Computed trials of a minibinder on a CBS domain surface

The part of the target that the binder covered was mostly helical, a patch where oily side chains sat among charged ones, with a few loop residues joining in. The target was a CBS domain-containing protein from Rhodospirillales, and the chain used may be only one domain of it. The binder was a minibinder of 70 residues. Every structure and every effect on binding described here was computed rather than measured, so experiments might show something different.

Target sequence: MLISGVLAYKGHKIYEISPGASLREAASLLLEKNIGAVICSDGSGGIVGILSERDIARAFARMGTDMIALSVADAMSRDVVACAADDHVEEILEIMTETRCRHIPVVKDGEVLGLVSIGDLVKASKRST

Starting binder sequence: MSEEERRRLREALERGSDEEVLFYLLIARILRELEEEEEEEESEEERREREALERQFRRLRRELEARAQQ

Predicted complex (target, then binder):
């Protein structure tokens, strides 16, 4: 099964946030859209990070409510691993395990096509068996 | 927690600041997801992070509950 099949199933909606935005804005977006991560983009056309629920949880664990003053840039993951739509689900699952990444953007020629999670890929893997 | 205590917490969350209520709801969701995904392969670093998260969550819950009784 290809990553493109996963995107077709879950939808191609892409949610982005500025690294200058507050964690409050990020939390609101994650809850409102019922998603676990958002792509961080600064308007230069590239991905500068991924902000996930786990990133927010980590900040809260360290600081308690003092983390409310942080920006997305302060909490986001900066080492972004990306994949292509024609990559195989099983290969990307292996990469997620090896890099401990739970969310990977799908890109083509510098354009973001979507964001997939380990849960998305596990579900897709079970459906193809 | 009793149904009355749950009702009082819900009321406190409705009256709390938007920011504290927002983060309370998000962290509660994350903790439930971690419990549902829990496996025996949690590293020691991951365990320490989860325990710290739980401590901060209980602190926030106590603060919100205290405000509900005002």
């Amino acid at each position: 099964m290809l990553i493109s099949g996963v995107l077709a199933y879950k939808g191609h909606k892409i949610y982005e946030i500025s690294p200058g935005a507050s964690l409050r804005e990020a939390a609101s977006l994650l809850l409102e859209k019922n998603i676990g991560a958002v792509i961080c983009s600064d308007g230069s056309g590239g991905i500068v990070g991924i902000l996930s629920e786990r990133d927010i949880a980590r900040a809260f664990a360290r600081m308690g409510t003092d983390m409310i003053a942080l920006s997305v840039a302060d909490a986001m993951s900066r080492d972004v691993v990306a994949c292509a739509a024609d990559d195989h689900v099983e290969e990307i699952l292996e990469i997620m395990t090896e890099t401990r990444c739970r969310h990977i953007p799908v890109v083509k020629d510098g354009e973001v096509l979507g964001l997939v999670s380990i849960g998305d890929l596990v579900k897709a893997s079970k459906r193809s068996t | 927690m009793s149904e009355e205590e749950r009702r009082r917490l819900r009321e406190a969350l409705e009256r709390g600041s938007d920011e504290e209520v927002l983060f309370y709801l998000l962290i509660a969701r994350i903790l439930r997801e971690l419990e549902e995904e829990e496996e025996e392969e949690e590293s020691e670093e991951e365990r320490r992070e989860r325990e710290a998260l739980e401590r901060q969550f209980r602190r926030l819950r106590r603060e919100l509950e205290a405000r509900a009784q005002q």

On the target, the oily part of the patch included L23, A27, L31, I56, A57, F60, A61, M67 and I68. The charged part included R24, E53, R54 and R58, with R100 and R102 in a loop. The binder met these with two helices, helix 2 and helix 3, and the loop between them. From helix 2, the binder's L22, F23, L26 and I27 lay against the oily residues, while its R29 paired with the target's E53 and hydrogen-bonded to the target's N34 and to the backbone of L30 and I35. From helix 3, the binder's A52, L53, Q56 and L60 gathered around the target's F60 and its neighbors. Each mutant below was compared with the current lead, which at first was the starting design.

The first mutant carried three swaps: R29I in helix 2, E37R in the loop and L53V in helix 3. Within the binder, the combined R29I, E37R and L53V change was predicted to decrease its affinity for the target. R29 had held a salt bridge with the target's E53 and hydrogen bonds to L30, N34 and I35; I29 kept only a packing contact with E53. E37 had paired with the target's R102, whereas R37 put a positive charge near the target's R54. V53 still packed on A57 but touched A61 instead of F60. The whole pose also shifted. The lost charge pairs probably mattered, though the three swaps could not be told apart. The current lead was unchanged.

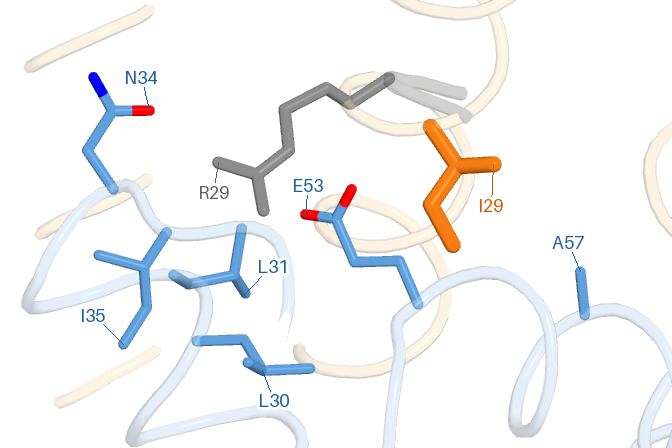
Close-up of R29I, with the old side chain in gray, the new one in orange and the target's L30, L31, N34, I35, E53 and A57 in blue. Throughout, dashed lines are the polar contacts of just the one model drawn; only those that persist from model to model count as bonds in the text.

The next mutant made one swap in helix 2, E33P. It seemed that E33P, when placed in the current lead, was unfavorable to binding, as the model predicted it. E33 had sat close to the target's E53, negative near negative, and P33 kept no steady contact with the target. Removing that repulsion might have been expected to help, but the pose shifted, and E19 and L22 of the binder lost their packing on the target's R24. Proline fits poorly inside a helix, which may be why the cost spread beyond its own position. The lead stayed as it was.

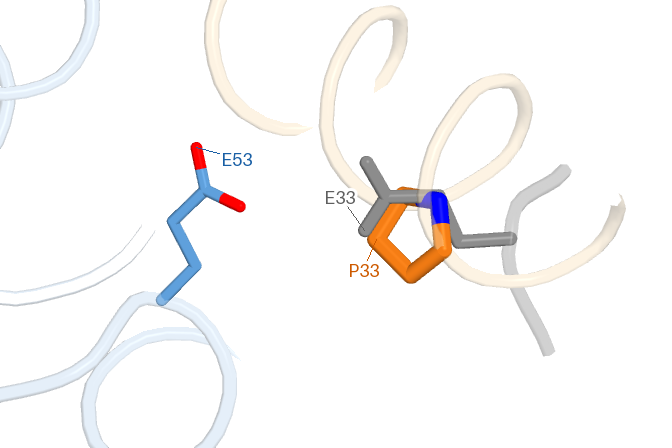
Close-up of E33P, showing the target's E53.

Another mutant combined L22M and I30M in helix 2 with E37R in the loop. With these three introduced, what the model showed was looser predicted binding. M22 kept its packing on the target's R24, A27 and S28 but lost L31. M30 held on to E53 and A57 and added R54. R37 replaced a salt bridge to the target's R102 with two positive charges near each other. That reversal of charge is the clearest loss on paper, but no mutant here tested it alone. The lead was kept.

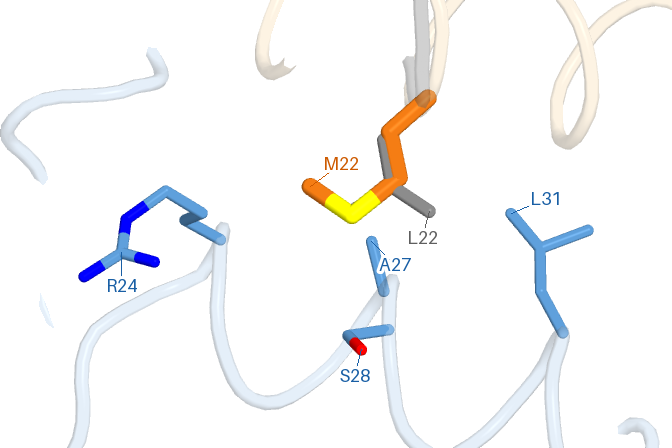
Close-up of L22M, showing the target's R24, A27, S28 and L31.

Helix 3 came next, with the single swap Q56F. For Q56F, the model expected binding to fall by a large margin. Q56 had packed on the target's F60, A61 and G64. With F56, the model gave no pose that could be trusted, so the new contacts are unknown. A likely reading is that this spot has little use for a bulky aromatic ring in place of a polar side chain. The lead did not change.

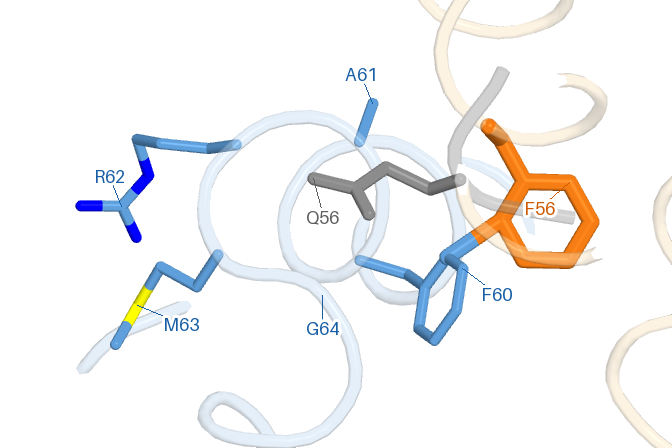
Close-up of Q56F, showing the target's F60, A61, R62, M63 and G64.

The same position was then given a smaller oily side chain, Q56L. Within the binder, the Q56L change was predicted to decrease its affinity for the target, again by a large margin. The contacts of Q56 with F60, A61 and G64 were the ones at stake, and once more no reliable pose emerged. Since leucine has no aromatic ring, the ring alone cannot account for both results; the loss of polarity, common to F56 and L56, is the simpler guess. The lead still had Q56.

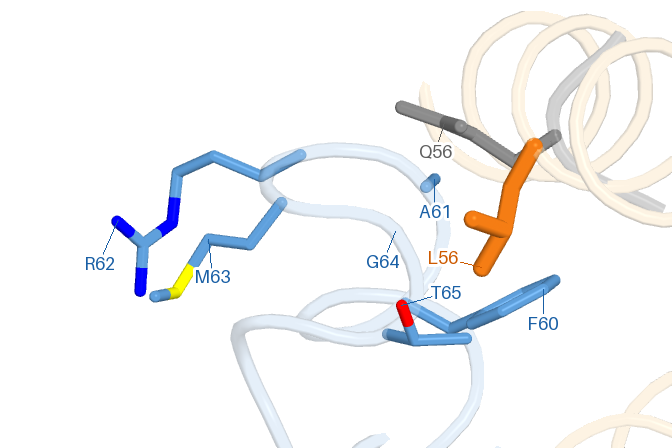
Close-up of Q56L, laid onto the earlier design's pose, showing the target's F60, A61, R62, M63, G64 and T65.

A triple mutant followed, with I27V and R29Q in helix 2 and L60E in helix 3. It seemed that I27V, R29Q and L60E, when placed together in the current lead, were strongly unfavorable to predicted binding. Before the swaps, I27 packed on the target's A57 and F60, R29 made its salt bridge and hydrogen bonds, and L60 packed on F60. Afterward the model could not settle the binder on the target with any confidence. Q29 is polar but uncharged, so it could not pair with E53 as arginine did, and E60 would bring a charge to an oily contact. Either could have done the harm. The lead was retained.

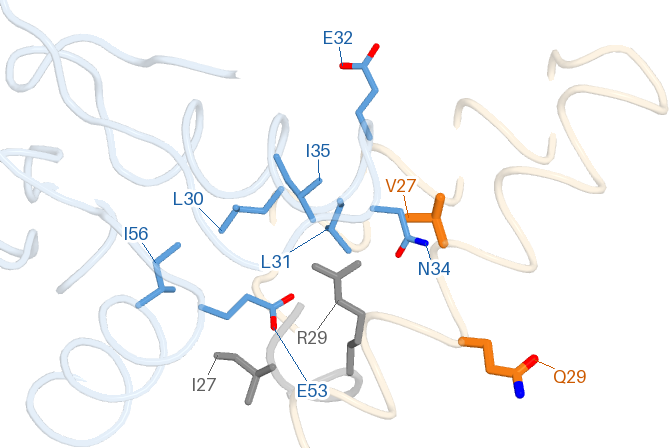
Close-up of R29Q and I27V, laid onto the earlier design's pose, showing the target's L30, L31, E32, N34, I35, E53 and I56.

The next mutant made a single swap near the end of helix 2, L34M. With L34M introduced, what the model showed was tighter predicted binding. L34 had made only slight contact with the target's R54, while M34 packed against it properly. Methionine's longer, unbranched side chain probably reached the arginine better. L34M was carried forward, and the current lead now had M34.

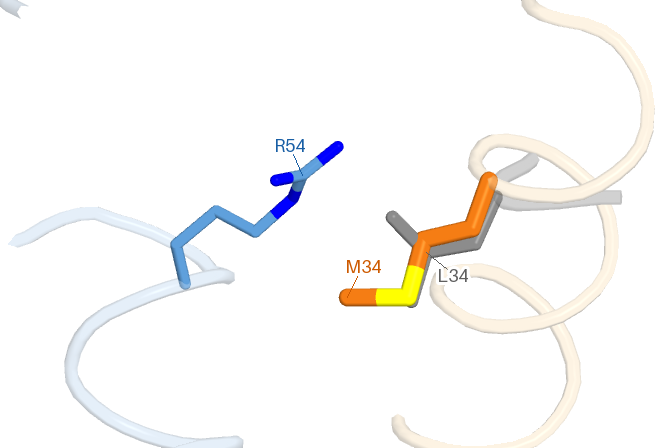
Close-up of L34M, showing the target's R54.

Position 56 was then tried with a shorter polar residue, Q56N. For Q56N, the model expected binding to rise. Q56 had packed on the target's F60, A61 and G64; N56 still packed on F60 and G64, and its side chain now hydrogen-bonded to the backbone of F60 and A61. The binder's I27 lost its contact with A57, which evidently did not outweigh the gain. Asparagine, like glutamine, is polar, and its smaller size may have suited these backbone contacts. The new lead carried both L34M and Q56N.

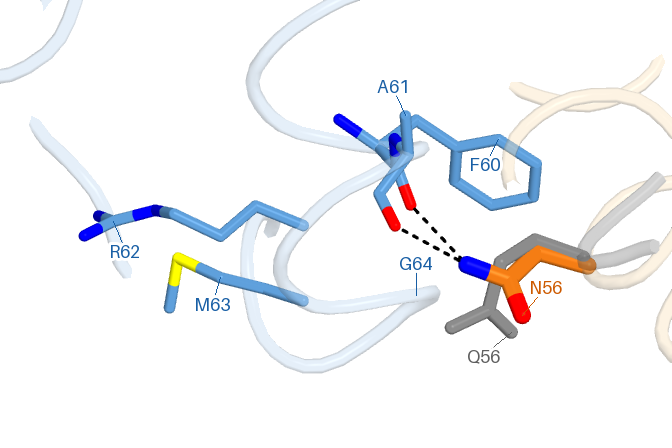
Close-up of Q56N, showing the target's F60, A61, R62, M63 and G64.

Position 33 in helix 2 was revisited with E33K. Within the binder, the E33K change was predicted not to alter its affinity for the target in any clear way. E33 had been a negative charge close to the target's E53; K33 turned that into a salt bridge. The binder's R29 was already paired with E53, so a second positive partner may have added little. The lead kept E33.

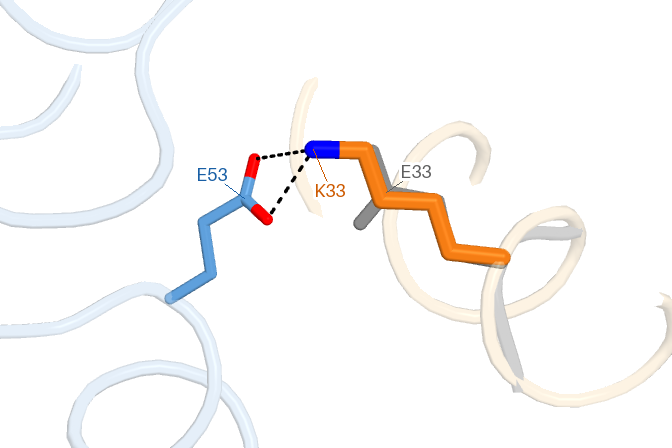
Close-up of E33K, showing the target's E53.

The next single swap was I27M, in the middle of helix 2. It seemed that I27M, when placed in the current lead, was unfavorable to predicted binding. I27 had packed on the target's F60, but M27 had no lasting contact with the target, and the binder came to rest in a different pose. Methionine is oily too, so the loss was not one of polarity; its different shape may have fitted this spot less well. The lead was unchanged.

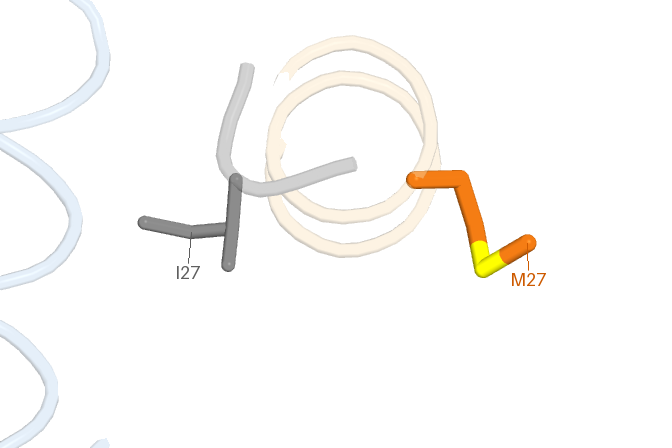
Close-up of I27M, with the old binder laid onto the new pose and no target residue close enough to be drawn.

Three swaps in helix 2 were then made together: E19T, L25A and I30T. With them introduced, what the model showed was tighter predicted binding. E19 had packed on the target's R24 and I68 and paired with R24; T19 kept the packing and replaced the salt bridge with a hydrogen bond to R24. L25 had only grazed L31, and A25 did the same. T30 gave up A57 but packed on E53 and R54. Elsewhere, the binder's I27 regained A57 and added I56. Threonine's polarity may suit the charged neighbors of position 30, but the swaps were not separated, so none can take the credit. All three joined the current lead.

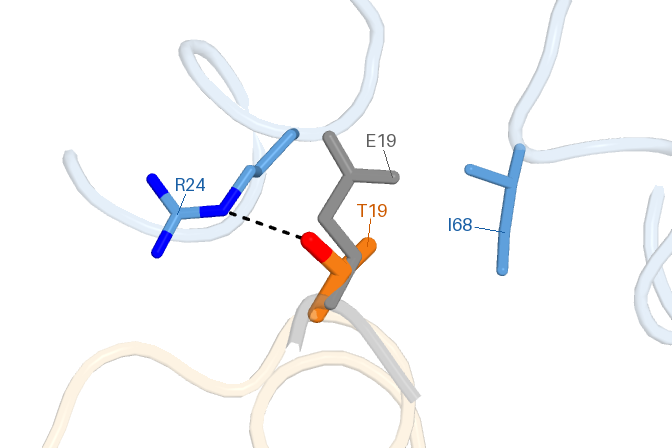
Close-up of E19T, showing the target's R24 and I68.

Next came L53V in helix 3, this time by itself. For L53V, the model expected binding to hold roughly steady. L53 had packed on the target's A57 and F60; V53 packed on A57 and A61, and the binder's L60 picked up T65. Both side chains are oily, which probably explains the tolerance. It also makes L53V a less likely culprit in the first mutant, although the background there was different. L53 stayed in the lead.

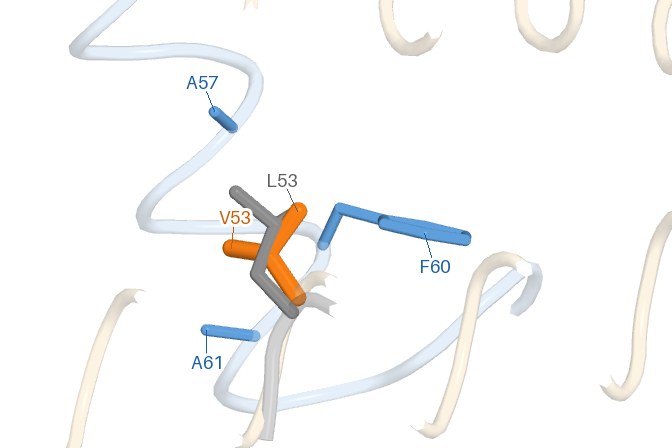
Close-up of L53V, showing the target's A57, F60 and A61.

A further triple mutant had F23L and T30Y in helix 2 and E46W in helix 3. Within the binder, this combined change was predicted to decrease its affinity for the target by a large margin. F23 had spread across L23, R24, A27, I56, M67 and I68; L23 of the binder reached only the target's F60 and M67. Y30 kept E53 and R54 and gained A57. E46 had formed a salt bridge with the target's R100, while W46 merely grazed R54. Losing the large aromatic ring and a charge pair together is a plausible cause, with no way to divide the blame. The lead was kept.

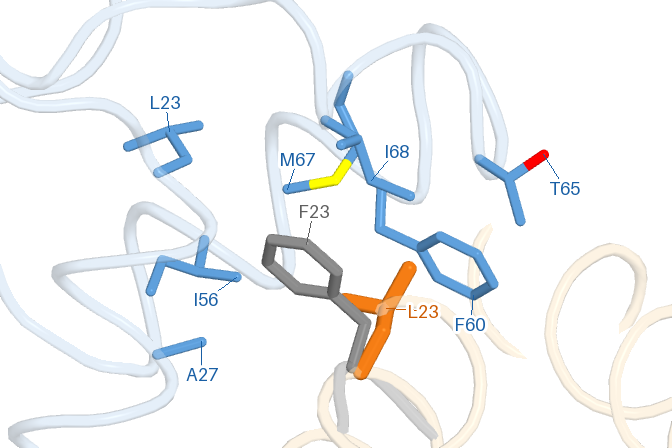
Close-up of F23L, showing the target's L23, A27, I56, F60, T65, M67 and I68.

The following mutant joined E20W and R29Y in helix 2 to A52H in helix 3. It seemed that E20W, R29Y and A52H, when placed together in the current lead, were strongly unfavorable to predicted binding. W20 gained a good deal, packing on the target's F60, T65, M67 and I68 where E20 had made only light contact. H52 stayed on A61, as A52 had. Y29, however, kept only packing on E53 and lost arginine's salt bridge and hydrogen bonds. The missing positive charge probably hurt, and the extra aromatic contact did not make up for the total loss. The lead did not move.

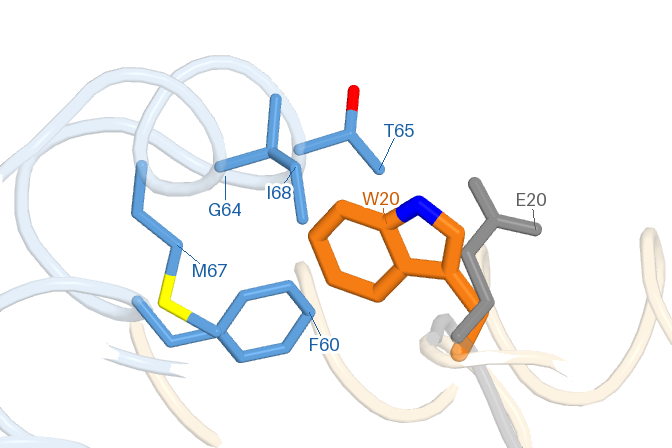
Close-up of E20W, showing the target's F60, G64, T65, M67 and I68.

E33K was tried again, now beside T19, A25 and T30. With E33K introduced, what the model showed was steady predicted binding, with no clear change. As before, a negative charge near the target's E53 gave way to a positive one that paired with it, this time with some packing as well. The matching result in a second background suggests that the position matters little while R29 already serves E53. E33 remained.

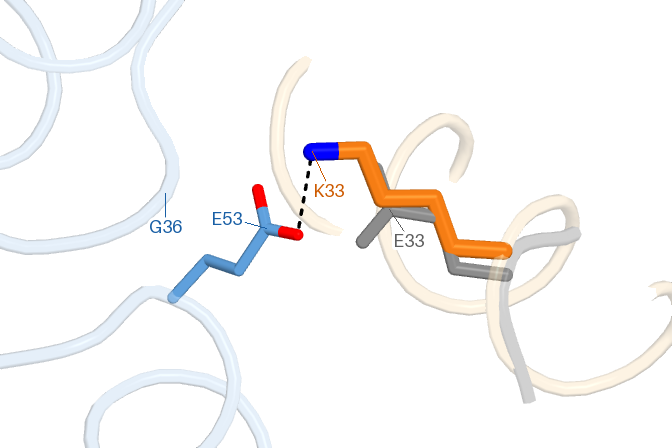
Close-up of E33K, showing the target's G36 and E53.

The loop was tested with E41G. For E41G, the model expected binding to hold about level. Neither E41 nor G41 had a steady contact with the target, so there was no interface chemistry to lose. The lead kept E41.

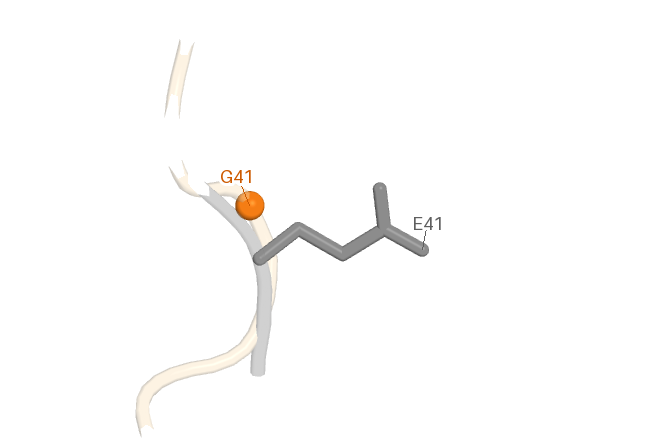
Close-up of E41G, with no target residue close enough to be drawn.

Another loop swap, E37D, shortened a side chain and kept its charge. Within the binder, the E37D change was predicted not to alter its affinity for the target noticeably. E37 had formed salt bridges with the target's R54 and R102, and D37 formed both as well. The shared negative charge is the likely reason. The lead stayed with E37.

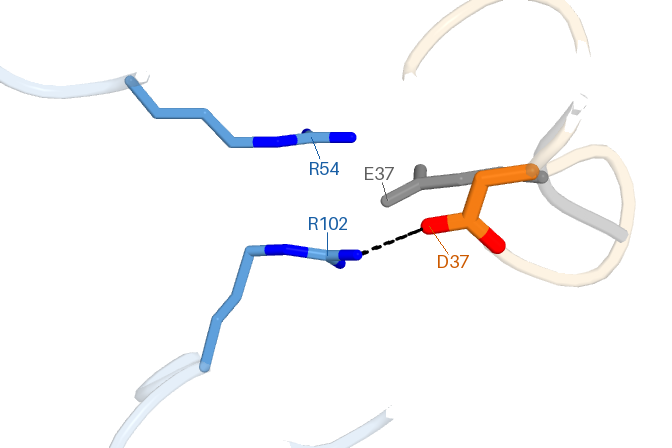
Close-up of E37D, showing the target's R54 and R102.

One more mutant combined L22I and E33K in helix 2 with L60F in helix 3. It seemed that L22I, E33K and L60F, when placed together in the current lead, were inconsequential for predicted binding. I22 kept the target's R24 and A27 but lost S28 and L31, though the binder's A25 now packed on L31. K33 again paired with E53. F60 of the binder stayed on the target's F60 and added T65. The oily positions stayed oily, which may be why little changed, although small gains and losses could have canceled. The lead was not replaced.

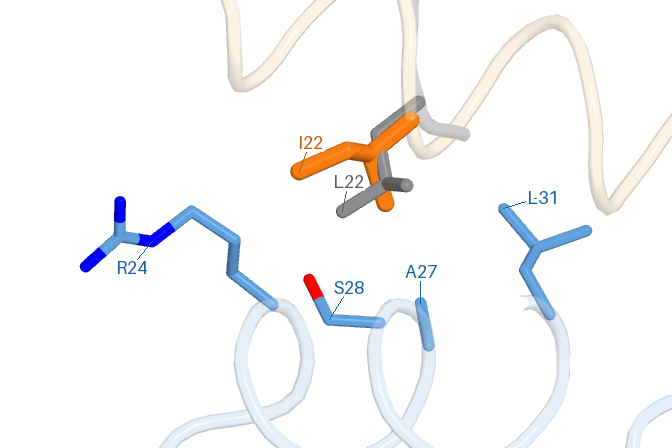
Close-up of L22I, showing the target's R24, A27, S28 and L31.

The best design overall was therefore the lead carrying E19T, L25A, I30T, L34M and Q56N, and its predicted binding was far better than that of the starting design.

Final binder sequence: MSEEERRRLREALERGSDTEVLFYALIARTLREMEEEEEEEESEEERREREALERNFRRLRRELEARAQQ

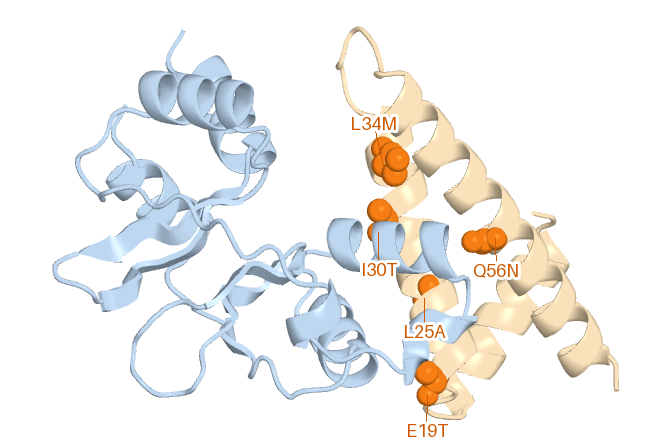
The whole final complex, with the target in pale blue, the binder in pale orange and the side chains that differ from the start as orange spheres.

What this target wants from a binder, as far as the predictions go, is an oily core with well-placed charges around it. In helix 2, they favor F23 as a broad aromatic contact with the target's L23, A27, I56, M67 and I68, although F23L was tested only in company. I27 should probably stay isoleucine: methionine alone did worse, and valine appeared only in a failed triple. Position 22 looks more forgiving, since isoleucine was accepted in a mixed mutant, while methionine appeared only in a weaker one.

R29 is best left as arginine. It serves the target's E53, N34 and nearby backbone, and isoleucine, glutamine and tyrosine each featured in a mutant that did worse, though never alone. The loop position 37 favors a negative charge facing the target's R54 and R102; aspartate served as well as glutamate, and both mutants with arginine there did worse. E46, facing R100, is probably worth keeping for the same reason. At position 33, either charge was tolerated, but proline was not.

In helix 3, position 56 gave the clearest lesson: the predictions favor a small polar side chain, asparagine over glutamine, and turn sharply against phenylalanine and leucine. Positions 53 and 60 suit oily side chains, with valine accepted at 53 and phenylalanine accepted at 60 in a mixed mutant. At the end of helix 2, methionine at 34 is favored over leucine for its contact with R54. Threonine at 19 and 30 and alanine at 25 are favored as a set, with their separate shares unknown. The main things to avoid are positive charge facing the target's arginines, loss of the arginine that meets E53, and oily bulk at position 56. Added contact is no guarantee either, as the mutant with W20 showed.